Interviewer: The target is the mitochondrial glycine cleavage system H protein from flowering plants (Mesangiospermae).

Target sequence: MALRMWASSTANALKLSSSSRLHLSPTFSISRCFSNVLDGLKYAPSHEWVKHEGSVATIGITDHAQDHLGEVVFVELPEPGVSVTKGKGFGAVESVKATSDVNSPISGEVIEVNTGLTGKPGLINSSPYEDGWMIKIKPTSPDELESLLGAKEYTKFCEEEDAAH

Starting binder: PSVRTLLIVLRNIRDVAERRLASARRRGPTAEDRRDFRRLLPLFYRRSRRLRRARRRAGEEESEEEEEEEEENERVIEELEEYL

Predicted structure:
């Protein structure tokens, strides 16, 4: 009887108290998203990315943007051959929560659009930097890349923007 | 927007709604689920109305496959409404 009294009355009550407090020990900010920001890309403050490879630039929206938009149901894209201008909208993304214009981070001529987004717009959510690319352009003013944010600056911008809300 | 585009958009909205409803059936709806259902219903209604107008403008008749799609959309809409 001594073994049962010792094990059941004291240890279990204290362990349950400790367990409930231990579930709170790591502090995770609910407003803090683990957004991926890739090195080697350039970023606009409106949350578009640019990958410049030779004479072609690929453009999409960031992981931060897709996370704040929610599940995407439609993507509006331009026709190839259309010119895009730095800071001006070239298309739109519609989610269950909102519609957002997508602005071009640099100026150029559209040479390819991701037609796979018509039937699978959720690629923007699941693969924003890979399969979720939106347009490919031939830049007309490559100097415009110099005014965009690098990965470190974009990460800091997102942290400051999220903290201000 | 064209009839084809509107059909695709409605299918995408339905796919999102069905995933949310499957979770709500299994575990009961959360407050966040009910907020999402309130956002999804106007998207269905607005896009469905635009689809009917686009068909009239184009002089297009509804195919058997499109009738089945609209029946599925209506079932999903009714279930969303039951949670609200």
């Amino acid at each position: 009887m001594a073994l049962r009294m010792w094990a059941s009355s004291t240890a279990n009550a204290l362990k349950l108290s400790s367990s409930s407090r231990l579930h709170l020990s790591p502090t995770f900010s609910i407003s803090r998203c683990f957004s991926n920001v890739l090195d080697g890309l350039k970023y606009a403050p409106s949350h578009e990315w640019v990958k410049h490879e030779g004479s072609v630039a690929t453009i999409g929206i960031t992981d931060h943007a897709q996370d704040h938009l929610g599940e995407v149901v439609f993507v509006e894209l331009p026709e190839p051959g259309v010119s895009v201008t730095k800071g001006k909208g070239f298309g739109a993304v519609e989610s269950v929560k909102a519609t957002s214009d997508v602005n071009s981070p640099i100026s150029g001529e559209v040479i390819e659009v991701n037609t796979g987004l018509t039937g699978k717009p959720g690629l923007i959510n699941s693969s924003p930097y890979e399969d979720g690319w939106m347009i490919k352009i031939k830049p007309t003013s490559p100097d415009e890349l110099e005014s965009l944010l690098g990965a470190k600056e974009y990460t800091k911008f997102c942290e400051e923007e999220d903290a201000a809300h | 927007p064209s009839v084809r585009t509107l059909l695709i958009v409605l299918r995408n909205i339905r796919d999102v709604a069905e995933r949310r409803l499957a979770s709500a059936r299994r575990r009961g709806p959360t407050a966040e689920d009910r907020r999402d259902f309130r956002r999804l219903l106007p998207l269905f209604y607005r896009r469905s109305r635009r689809l009917r107008r686009a068909r009239r403008r184009a002089g297009e008749e509804e195919s058997e496959e499109e009738e089945e799609e609209e029946e599925e959309n209506e079932r999903v809409i009714e279930e969303l409404e039951e949670y609200l």

How does this 84-residue helical minibinder sit on it?

Designer: It has no reliable placement on the target. Every structure and outcome here comes from computer prediction, with nothing measured in a lab.

Interviewer: What does R46K do, in the binder's second helix?

Designer: With the binder unplaced, R46 has no identifiable partner. The substitution is predicted to be harmless, but exchanging one positive side chain for another leaves the pose unsettled. The starting design stays.

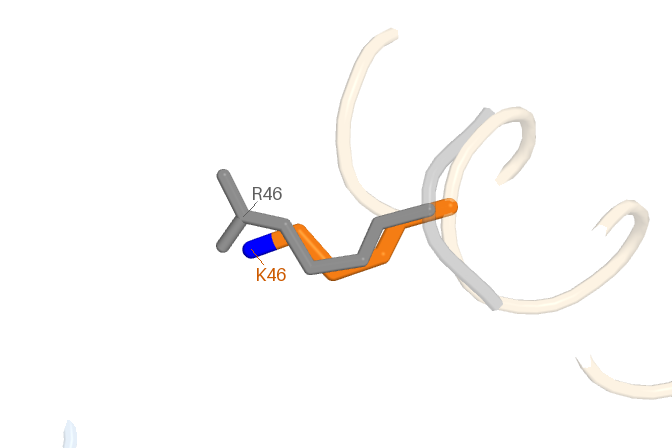
R46K, with no target residue near enough to draw; close-ups show old side chains in gray, new ones in orange and target residues in blue. Here and below, any dashes link polar atoms that lie close in one sampled model; a bond that most other predictions lack is treated as absent in the text.

Interviewer: And E69H, in the third helix?

Designer: E69 has no known partner either. Removing its negative charge is predicted to be neutral. The binder still finds no definite position, and the variant is set aside.

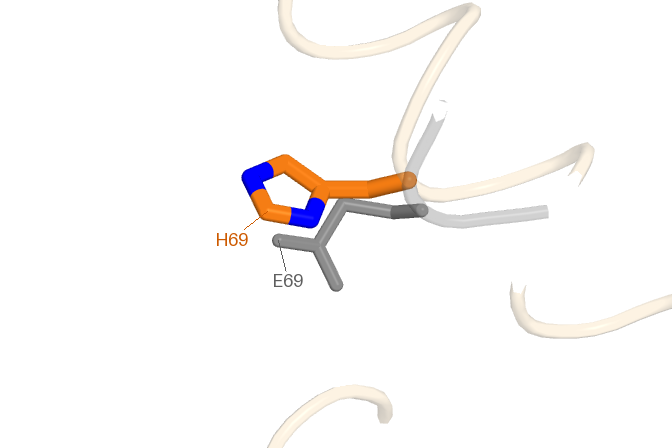
E69H, with no target residue close enough to show.

Interviewer: What about T5L, in the first helix?

Designer: T5 likewise has no contact to assign. This substitution is predicted to be helpful, giving the best design so far. The binder now settles with L5 against the target's F74. Leucine is longer and greasier than threonine and favors helices, so it probably makes a better anchor on that aromatic ring.

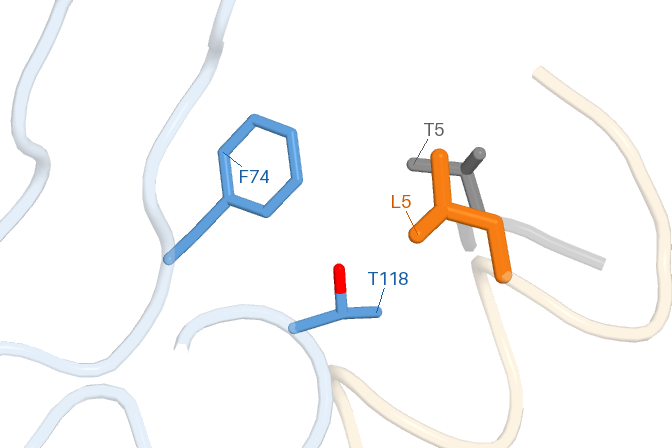
T5L beside target residues F74 and T118.

Interviewer: What happens with N12V and L43W together?

Designer: The binder's N12 hydrogen-bonds to the backbone of target V73 and T118 and rests against V73 and P121. Its L43 grazes target E94, S95 and V96. The pair is predicted to be very harmful and is dropped. The pose becomes uncertain again. Valine's side chain cannot make those hydrogen bonds, and tryptophan may be too bulky, but their effects can't be separated.

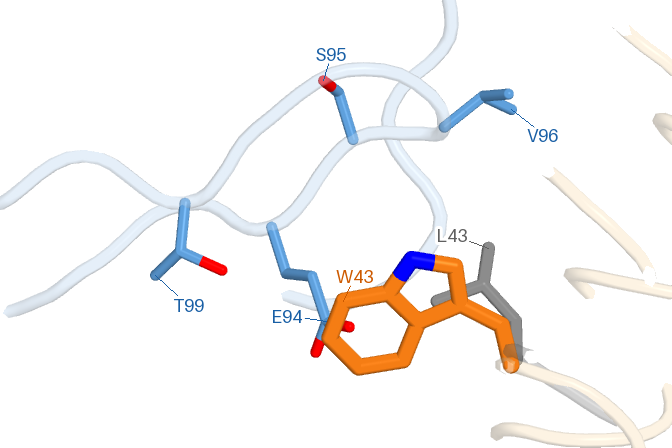
L43W near target E94, S95, V96 and T99, with the two designs overlaid.

Interviewer: How about D36Q combined with R46K?

Designer: Both are in the second helix, where D36 brushes target V96 and R46 brushes target E94. Together they are predicted to be helpful, and both carry forward. Q36 lightly touches V96 and K97, while K46 has no consistent partner, so the contacts explain little. R46K was only tested alone in an unplaced binder, so neither substitution can take the credit.

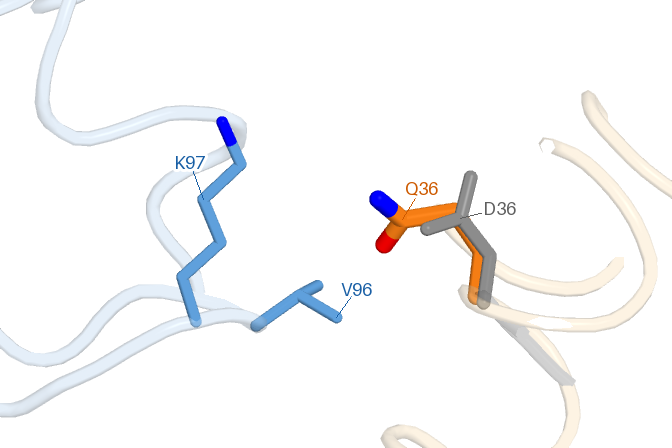
D36Q near target V96 and K97, with the two designs overlaid.

Interviewer: What does I13V do in the first helix?

Designer: I13 lies against the target's V73. Shortening it is predicted to be harmful, so isoleucine stays. Valine still reaches V73, but with one carbon fewer it probably fills the space less well.

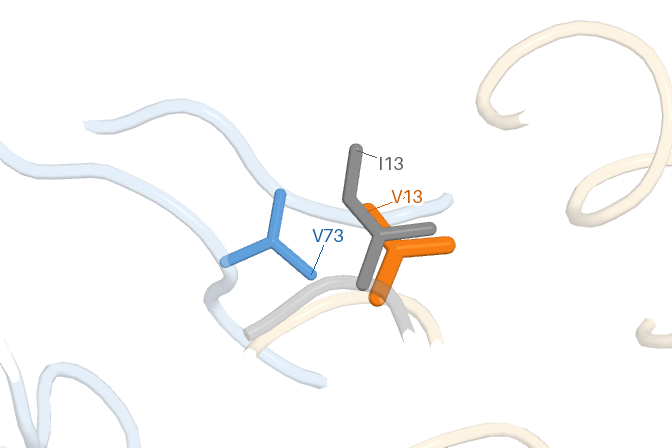
I13V beside target V73.

Interviewer: And I13Y?

Designer: That replaces the same isoleucine on target V73. The prediction is very harmful, and the variant is discarded. The binder loses its defined pose, perhaps because the ring won't fit. Taken with valine, this suggests a space suited to isoleucine's size.

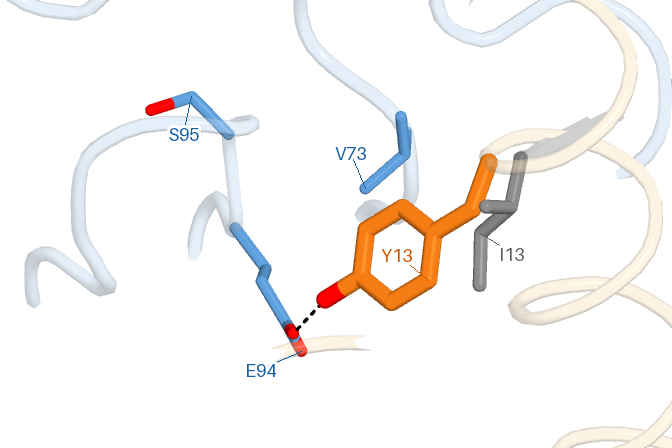
I13Y with target V73, E94 and S95.

Interviewer: What about L5Y?

Designer: L5 rests on target F74. Tyrosine here is predicted to be very harmful, so leucine remains. No reliable pose survives. Aromatic rings can stack, but this one may be too large or rigid for the spot.

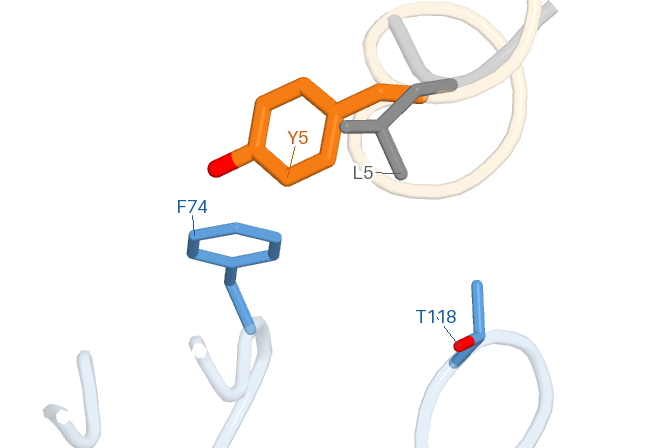
L5Y near target F74 and T118, with the two designs overlaid.

Interviewer: And L5V?

Designer: Starting from the same leucine on F74, this too is predicted to be very harmful and is not kept. V5 still touches F74, but the binder's N12 loses its hydrogen bond to target T118, and its L40 comes off target V96. Valine, like threonine, is short and branches near the backbone. Leucine's reach, without tyrosine's bulk, may be what seats the whole binder.

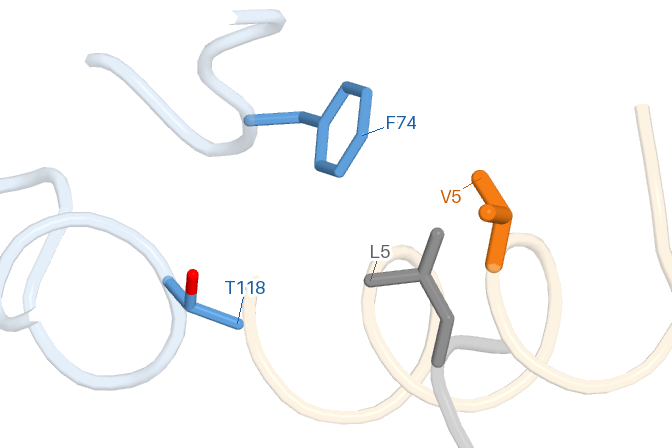
L5V beside target F74 and T118.

Interviewer: What comes of R47Y, in the second helix?

Designer: R47 forms a salt bridge with target E94. The substitution is predicted to be helpful and joins the best design so far. Y47 both hydrogen-bonds to E94 and lies against it. The binder's L43 also settles onto E94, and K46 takes up a salt bridge to it. The likely gain is a closer fit that still supplies a partner for the charge.

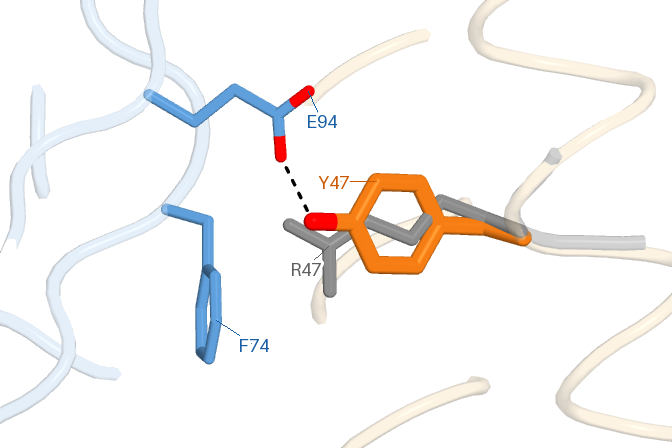
R47Y with target F74 and E94, with the two designs overlaid.

Interviewer: What about R19E with R39Q?

Designer: R19, in the first helix, pairs with the charge of target E71. R39, in the second, lies along target V96 and K97. The combination is predicted to be harmful, and both arginines stay. Q39 keeps those contacts, whereas E19 puts a negative charge next to E71. Repulsion is a plausible cause, though neither substitution is tested alone.

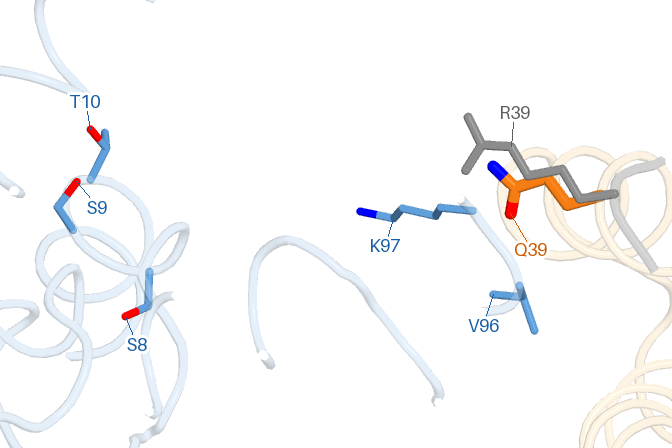
R39Q with target V96 and K97, along with S8, S9 and T10.

Interviewer: How does I8V fare?

Designer: I8, in the first helix, touches target T118. Trimming it is predicted to be harmless, though without a gain it isn't adopted. Valine keeps the contact, so the extra carbon seems dispensable here.

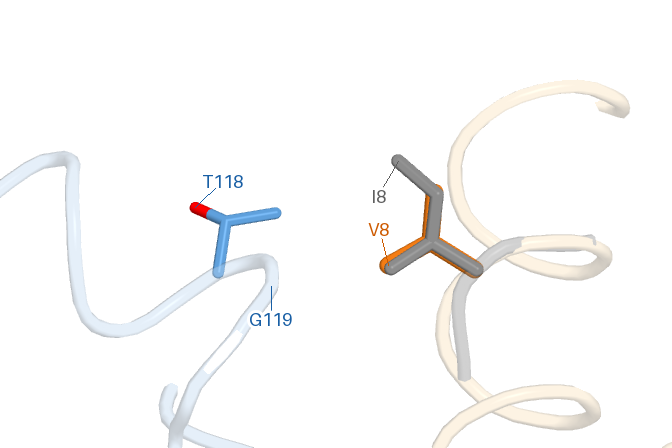
I8V beside target T118 and G119.

Interviewer: And P1M, at the binder's N-terminus?

Designer: P1 makes no lasting contact with the target. Methionine is predicted to be helpful, making this the best design so far. M1 reaches target F74, although the binder's L43 slips off target E94. A long, flexible, nonpolar side chain probably covers more of the ring that L5 already touches.

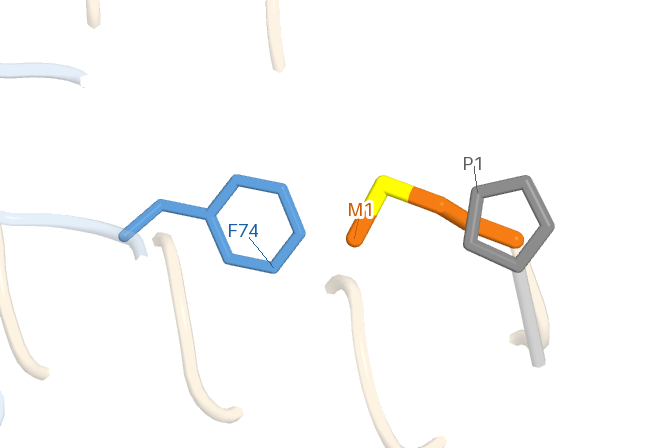
P1M beside target F74.

Interviewer: What does N12H do?

Designer: N12 is the asparagine bonded to the target backbone at V73 and T118, nestled against V73 and P121. Histidine is predicted to be very harmful and is rejected. The binder no longer has a dependable placement. Histidine can hydrogen-bond, but its ring probably can't match the geometry of the small amide. The earlier variant containing valine here fits that need for asparagine.

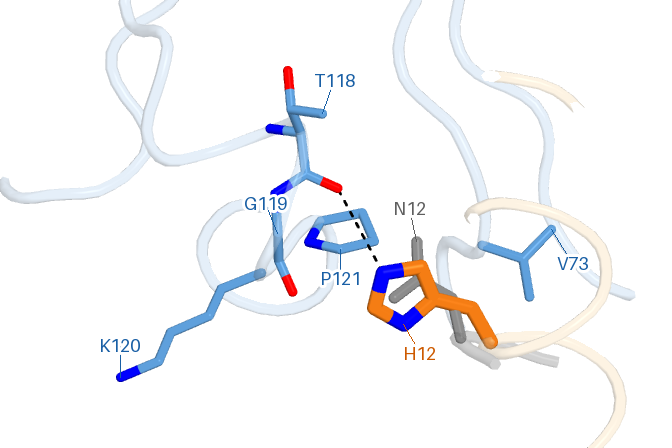
N12H among target V73, T118, G119, K120 and P121.

Interviewer: What about L7A?

Designer: L7 is in the first helix but has no regular target contact. The predicted effect is neutral, and leucine is retained. Alanine makes no contact either, so this position probably contributes little to the interface.

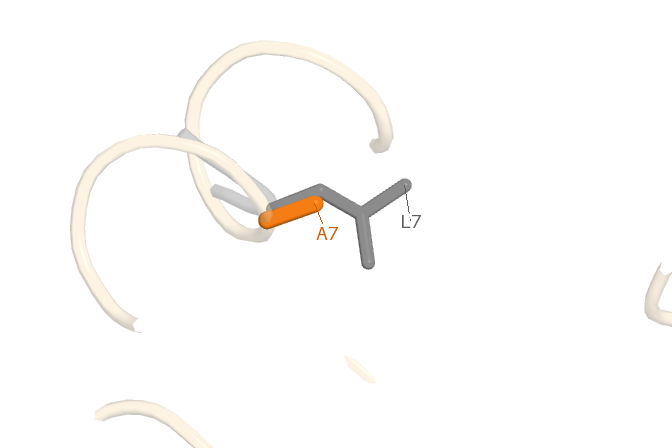
L7A, with no target residue within drawing range.

Interviewer: And R20Y with P42M?

Designer: R20, in the first helix, just skims target E71, and P42, in the second, has no stable target contact. The pair is predicted to be harmful, so neither is kept. Y20 hydrogen-bonds to E71 and presses on E71 and V96, while M42 finds no partner. The binder's R39 gains a salt bridge to target E94 and hydrogen bonds to the backbone of S95 and V96, but its L40 and L43 both leave V96. That lost nonpolar packing may outweigh the new bonds, though which substitution causes it is unclear.

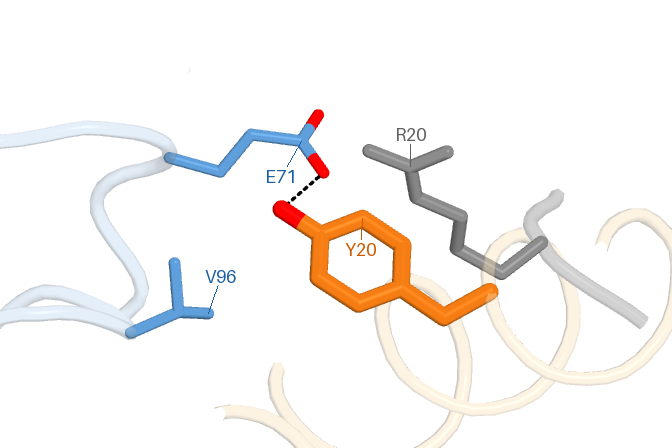
R20Y beside target E71 and V96.

Interviewer: Which design comes out best overall?

Designer: The one carrying P1M, T5L, D36Q, R46K and R47Y. It is predicted to be far better than the start, with a confidently modelled interface.

Final binder: MSVRLLLIVLRNIRDVAERRLASARRRGPTAEDRRQFRRLLPLFYKYSRRLRRARRRAGEEESEEEEEEEEENERVIEELEEYL

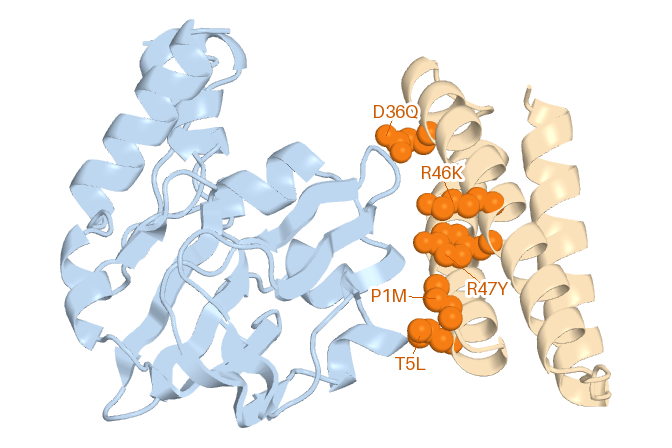
The final complex, with the target in pale blue, the binder in pale orange and side chains that differ from the start as orange spheres.

Interviewer: So what does this target want from a binder?

Designer: The predictions favor nonpolar cover for target F74 and V73 from the binder's first helix and N-terminus. M1, L5 and V9 meet F74, and I13 meets V73. They favor asparagine at binder position 12, bonding to the target backbone at V73 and T118. Binder position 8, on T118, accepts isoleucine or valine.

Around those contacts, they favor partners for the target's acidic residues: binder R19 for E71, with V16 packed alongside, and K46 and Y47 for E94. Binder R39, L40 and L43 cover target V96.

They argue against valine or tyrosine at binder positions 5 and 13, and against replacing N12. Less certainly, since the evidence comes from paired substitutions, they disfavor a negative charge facing E71 and giving up leucine packing on V96 for extra polar contacts.